# Designing a minibinder against branched-chain-amino-acid aminotransferase

This site on branched-chain-amino-acid aminotransferase mixes greasy side chains with charged ones, many of them lysines and arginines. A binder must cover the nonpolar patches without stranding charges away from water or a partner.

Target sequence: MATMDKVFSGYNERKVILDKKDNPFADGVAFIDGELVPLANARIPLLDEGFLHSDLTYDVPSVWDGRFFRLDDHFNRLEASCIKMRLKIPLPREEVKRTLLEMLAKSGIRDAFVELIVTRGMKGVRGNKPEDLLNNTLYLIVMP

Starting binder, with three helices: MKDYEDKTEEEKALVKEAKDLFLDVALKGPLEEHGKAAGVLRLIEVASKEELEEYIEIFEEELKKN

Predicted structure:
Amino acid sequence: MATMDKVFSGYNERKVILDKKDNPFADGVAFIDGELVPLANARIPLLDEGFLHSDLTYDVPSVWDGRFFRLDDHFNRLEASCIKMRLKIPLPREEVKRTLLEMLAKSGIRDAFVELIVTRGMKGVRGNKPEDLLNNTLYLIVMP
Amino acid sequence: MKDYEDKTEEEKALVKEAKDLFLDVALKGPLEEHGKAAGVLRLIEVASKEELEEYIEIFEEELKKN
């Protein structure tokens, strides 16, 4: 008779100890080049057109008490902005959601702003054809 | 309770399997349950081998539900 309640009980029994552990992600997490890094260590390439020429769009969902607020509405708005700019979010939405969950879990942050950032990508990987636009870059940020 | 860095390779593989299954469980649930994810993922990293094997079975059963 093993259920999710047993998993939650396991956490509750250890909560005090688990909540006191040092955590390099506690002040924020970034997703860069497919990796999660502590926000203080996050670096982007200078040649990303988002930095170099402001060639980006973004949206900022929030997290309150561990719950995303209207996350699908934010993705819809980000996608609409991407279409207008001929950008494309380079990961499926469900994979981005999975990554955001892992970022929250790794950090332990319960009240956060989330940055969903899509850039044109690296200077020198440019084109004016639709398939060239698939080299766009995604950055994610979770910060308290 | 045993920190991830001190686990055997077998235990680390179980941690990875349990985390992947749990993230799938969390994504299938309603959005209001996402707040529990942080605690469970931290638990998984320190759980014993026996607990990890049991949690994996629990997560697999949960994924079979609607």

Every structure and outcome here is computed, and none is measured. Each candidate is compared with the running best, initially the starting design. Swaps always refer to the binder.

## L27R, E32P, L43F and E54A

In helix 1, L27 rests against target K97, R98 and L101, while loop residue E32 grazes target R67. L43 in helix 2 covers target V7, G10, Y11 and R14, and E54 in helix 3 pairs with target K6. What happens when all four change?

Result: Predicted binding is far weaker, with no reliable pose, and the swaps are dropped. Arginine near basic residues or the lost salt bridge could be responsible, but neither is isolated.

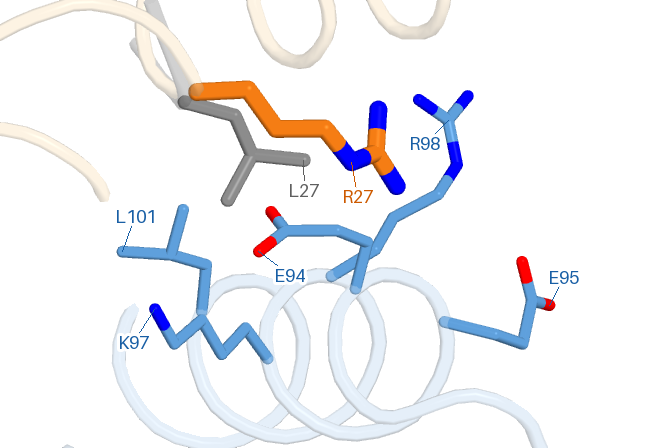
L27R near target E94, K97, R98 and L101, with the old side chain gray, the new one orange and target residues blue. Here and below, any dashes link polar atoms that lie close in one sampled model; the discussion ignores those that don't recur across predictions.

## K36R

K36, at the start of helix 2, lies against target F8. How does arginine compare?

Result: The score hardly moves, and lysine stays. Arginine also touches target F8, probably offering a similar stem and the same charge.

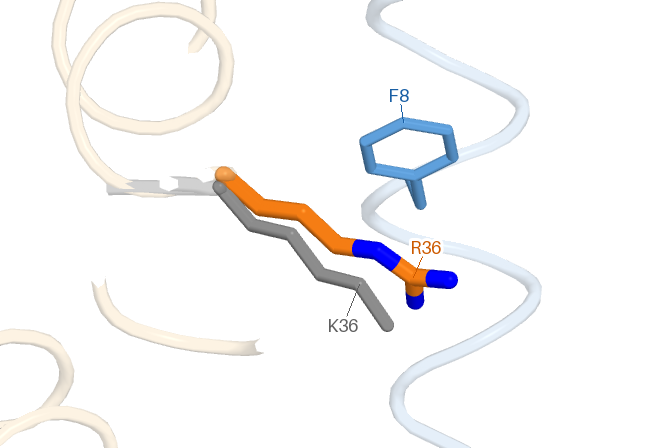
K36R beside target F8.

## V40S

V40 in helix 2 nestles against target V7 and F8. What does a small polar residue do here?

Result: The candidate is a poorer predicted binder and is discarded. It cannot be placed with confidence; serine likely covers this greasy patch less well.

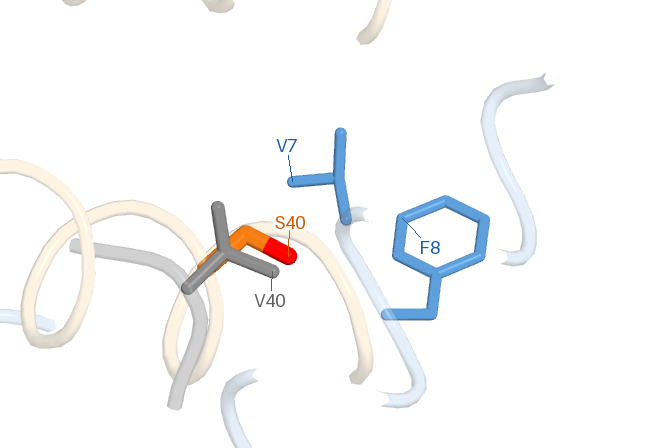
V40S beside target V7 and F8.

## D20Y, E32Q, F59L and E62S

D20 in helix 1 pairs with target R98, and loop residue E32 brushes target R67. In helix 3, F59 touches target M4 and V7, and E62 touches target M4. How does this set fare?

Result: The calculation disfavors it and finds no dependable pose, so the starting design stands. Lost charge pairing or thinner packing may contribute, but the effects cannot be separated.

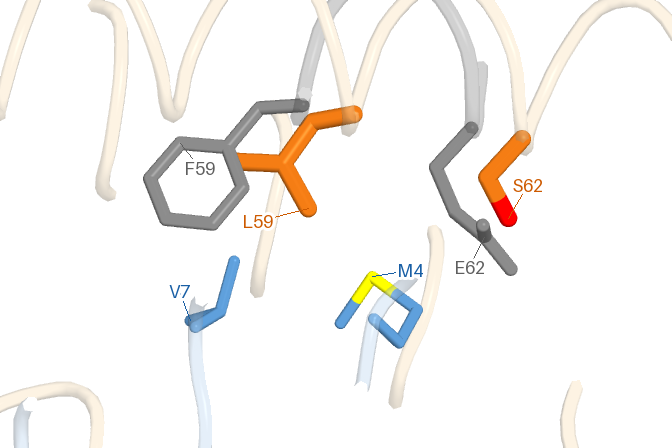
F59L and E62S near target M4 and V7.

## G35D

Loop residue G35 makes backbone hydrogen bonds to target G66 and R110. What does an acidic side chain change?

Result: Predicted binding is about the same, and glycine is retained. Aspartate forms a salt bridge with target R110, perhaps just offsetting the backbone bonds it loses.

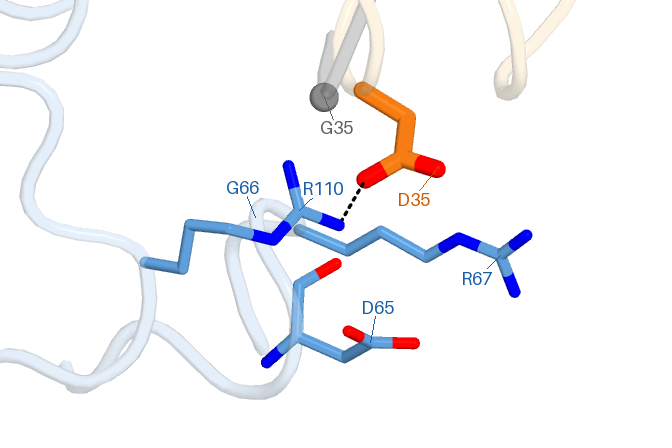
G35D among target D65, G66, R67 and R110.

## E32Y

E32, in the loop between helices 1 and 2, only skims target R67. How does an aromatic ring fare?

Result: This is a better predicted binder and becomes the running best. Tyrosine makes no consistent target contact in this model, so the contacts leave the gain unexplained.

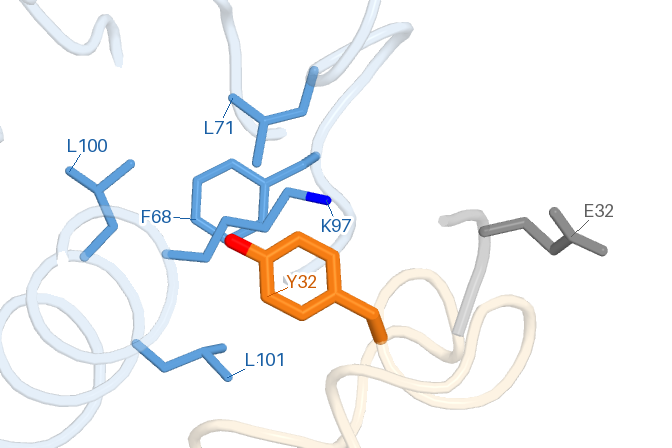
E32Y with target F68, L71, K97 and L101.

## A13E, H34N, K36E and A47L

A13 in helix 1 and loop residue A47 have no steady target partner. Loop residue H34 now grazes target R67, and K36 in helix 2 lies on target F8 and Y11. What do these swaps do together?

Result: The candidate is superior by the score, and all four carry forward. N34 meets target F8, E36 keeps its packing and pairs with target R110, L47 brushes target R14, and E13 makes no lasting contact. Elsewhere, binder D3, A37 and L41 gain contacts with target K21, L101 and E102, respectively. The charge reversal at 36 plausibly helps, though this candidate cannot assign credit.

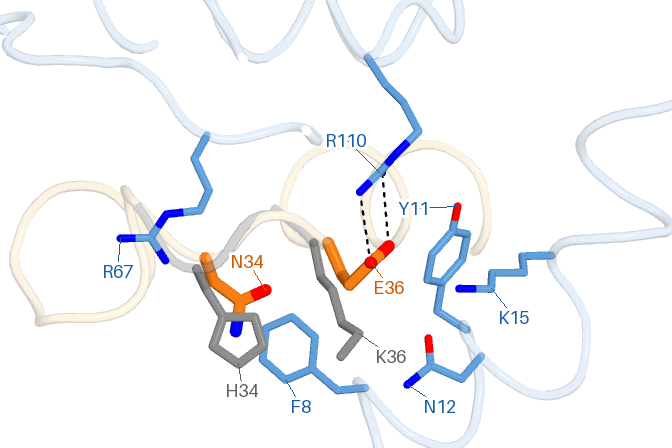
H34N and K36E near target F8, Y11, R67 and R110.

## P30G

Loop residue P30 has no regular contact with the target. Does a more flexible backbone matter?

Result: The calculation shows no real preference, so proline remains. Glycine also stays clear of the target, although binder L27 picks up target E94.

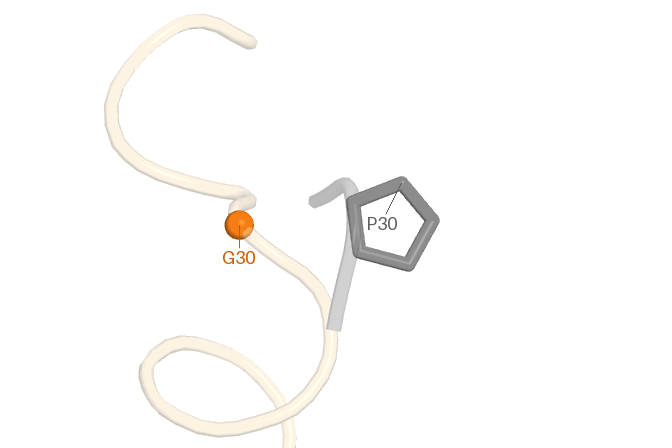
P30G, with no target residue close enough to draw.

## F59M

F59 in helix 3 sits against target M4 and V7. What if a flexible chain replaces the ring?

Result: The two score alike, and phenylalanine is kept. Methionine holds target M4 but loses V7, suggesting that the ring is not essential.

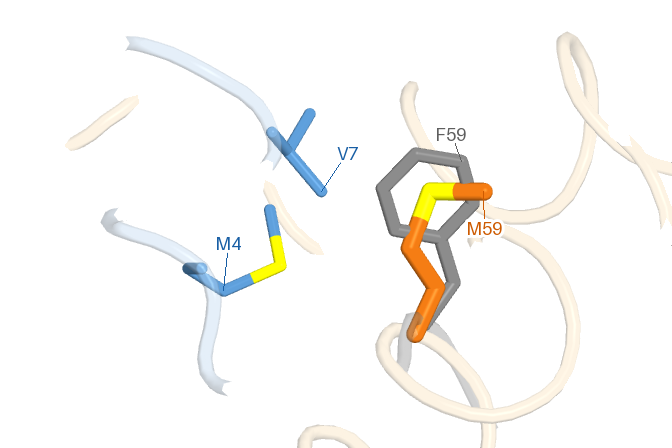
F59M beside target M4 and V7.

## L31A, E33K, G35T and L43R

In the loop, L31 touches target F8, E33 grazes target R67, and G35's backbone bonds to target R110. L43 in helix 2 covers target G10, Y11, R14 and L18. How does the combination compare?

Result: It is far inferior by the score, lacks a trustworthy pose and is rejected. Arginine in a largely nonpolar groove beside target R14 is one suspect, but any swap could contribute.

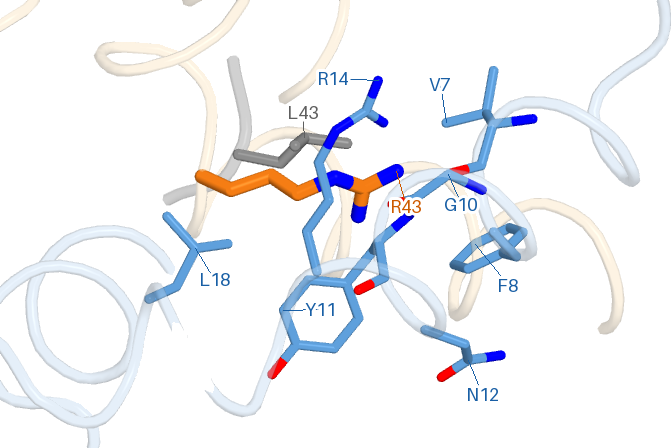
L43R among target V7, G10, Y11, R14 and L18.

## E36K

E36 in helix 2 lies on target F8 and Y11 and pairs with target R110. What follows from restoring lysine?

Result: Predicted binding is much weaker, with no convincing pose, so glutamate stays. Lysine removes the salt bridge and may repel target R110. Earlier designs accommodated lysine or arginine here, so the penalty seems to depend on the accompanying swaps.

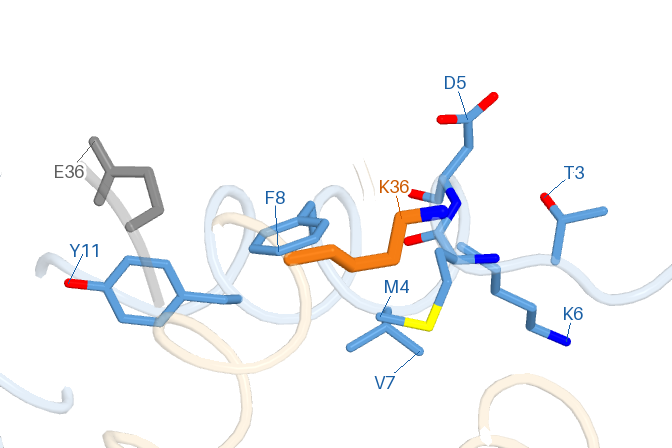
E36K with target V7, F8 and Y11.

## Y32S

In the running best, loop residue Y32 now lies against target F68, L71 and K97. What happens when it shrinks to serine?

Result: The calculation favors this candidate, which becomes the running best. Serine only brushes target R67 and F68, but binder L31 now packs against target F68 and bonds to it backbone to backbone. Binder D20 pairs with target R98, while binder L31 and N34 leave target F8. The smaller residue may let the loop settle differently.

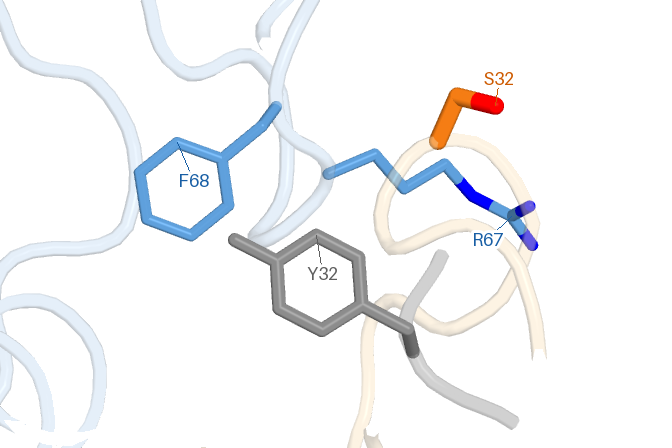
Y32S near target R67 and F68.

## E17K

E17 in helix 1 has no persistent target contact. Does reversing its charge matter?

Result: Predicted binding is essentially unchanged, and glutamate remains. Lysine finds no partner either, probably because this position lies outside the interface.

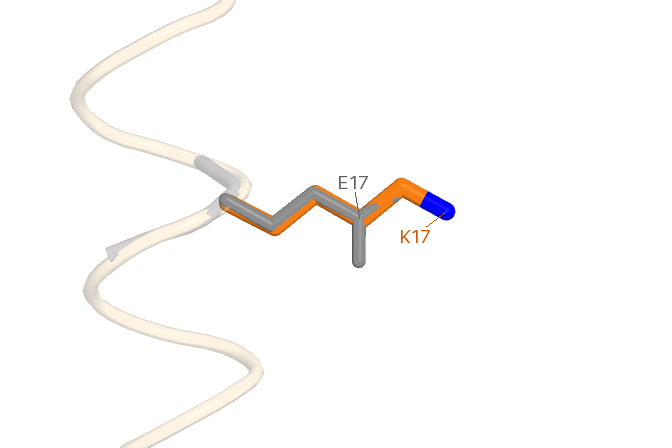
E17K, with no target residue near enough to show.

## A38S

A38 in helix 2 fits against target L104 and A105. What does an added hydroxyl do?

Result: The score is about level, and alanine stays. Serine keeps both contacts, suggesting that either small residue fits.

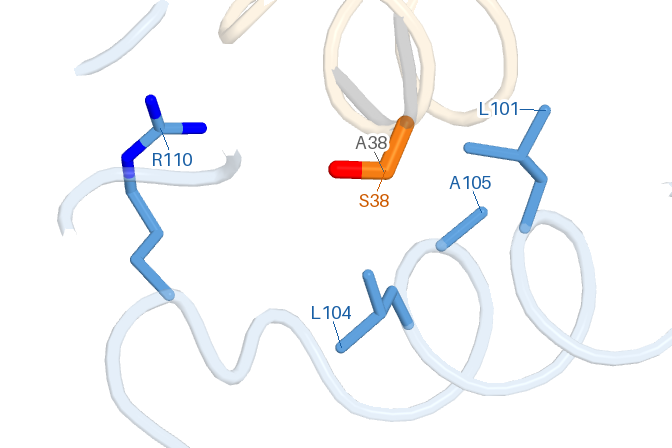
A38S near target L101, L104, A105 and R110.

## L43W

L43 in helix 2 lies along target G10, Y11, R14 and L18. How does a much larger hydrophobic residue compare?

Result: Neither is clearly favored by the calculation, so leucine is retained. Tryptophan also reaches target V7, but binder A37, V40 and R42 each lose a contact, which may cancel the benefit.

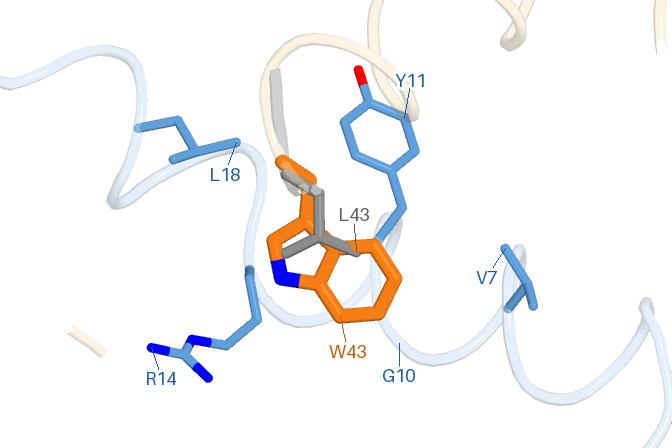
L43W among target V7, G10, Y11, R14 and L18.

## D3Q, G29K, P30G and S32Y

D3, near the binder's N-terminus, pairs with target K21. G29 at the end of helix 1 and loop residue P30 lack steady partners, while S32 skims target R67 and F68. What do these four swaps bring?

Result: Predicted binding is stronger, and all four are kept. Q3, K29 and G30 make no lasting target contacts. Y32 packs against target F68, L71, K97 and L101 and hydrogen-bonds to the backbones of target F68, K97 and R98. Binder L31 leaves target F68 and L101 and, with N34, returns to target F8. Since serine beat tyrosine earlier, the neighboring swaps may help seat the ring, though no single swap can be credited.

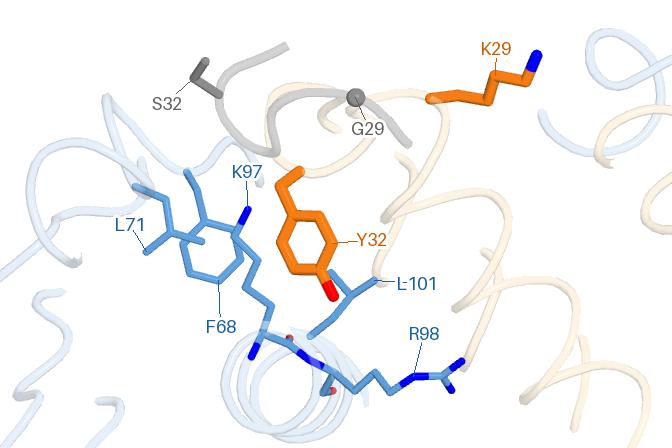
S32Y and G29K near target F68, L71, K97, R98 and L101.

## The final design

This last candidate is the overall best, a far better predicted binder than the start, with a confidently modelled interface. It carries D3Q, A13E, G29K, P30G, E32Y, H34N, K36E and A47L.

Final sequence: MKQYEDKTEEEKELVKEAKDLFLDVALKKGLYENGEAAGVLRLIEVLSKEELEEYIEIFEEELKKN

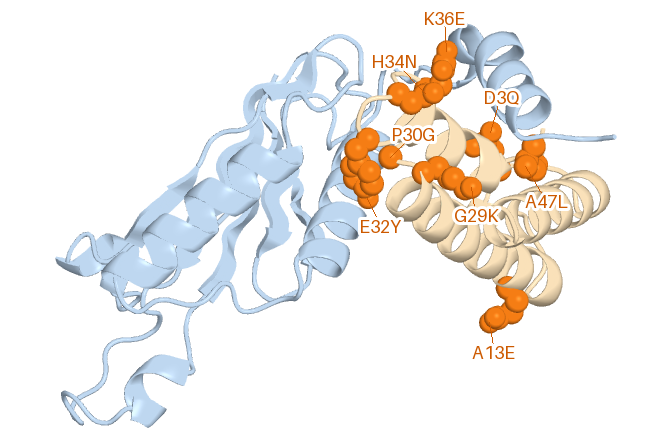
The final complex, with the target pale blue, the binder pale orange and side chains that differ from the start as orange spheres.

## What this target wants from a binder

The predictions favor nonpolar cover for the target's first helix: binder V40 on target V7 and F8, and leucine or tryptophan at 43 along target Y11 and R14. Binder F22, I58 and F59 surround target M4, with methionine tolerated at 59. On the other side, binder L23, L27 and L41 lie along the target helix bearing R98 and L101, with a small residue at 38.

Acidic side chains meet basic ones in the final model, where binder D24, E51 and E54 pair with target R98, R14 and K6, respectively. Glutamate is favored at binder position 36, although it ends up hydrogen-bonded to target N12 rather than paired with R110. Position 32 depends on its loop: tyrosine is well seated against target F68 alongside binder K29 and G30, while serine scores better in the earlier loop.

The calculations argue against serine at binder position 40 and against restoring lysine at 36. Arginine at 27 or 43 also warrants caution, though each appears only within a group of swaps.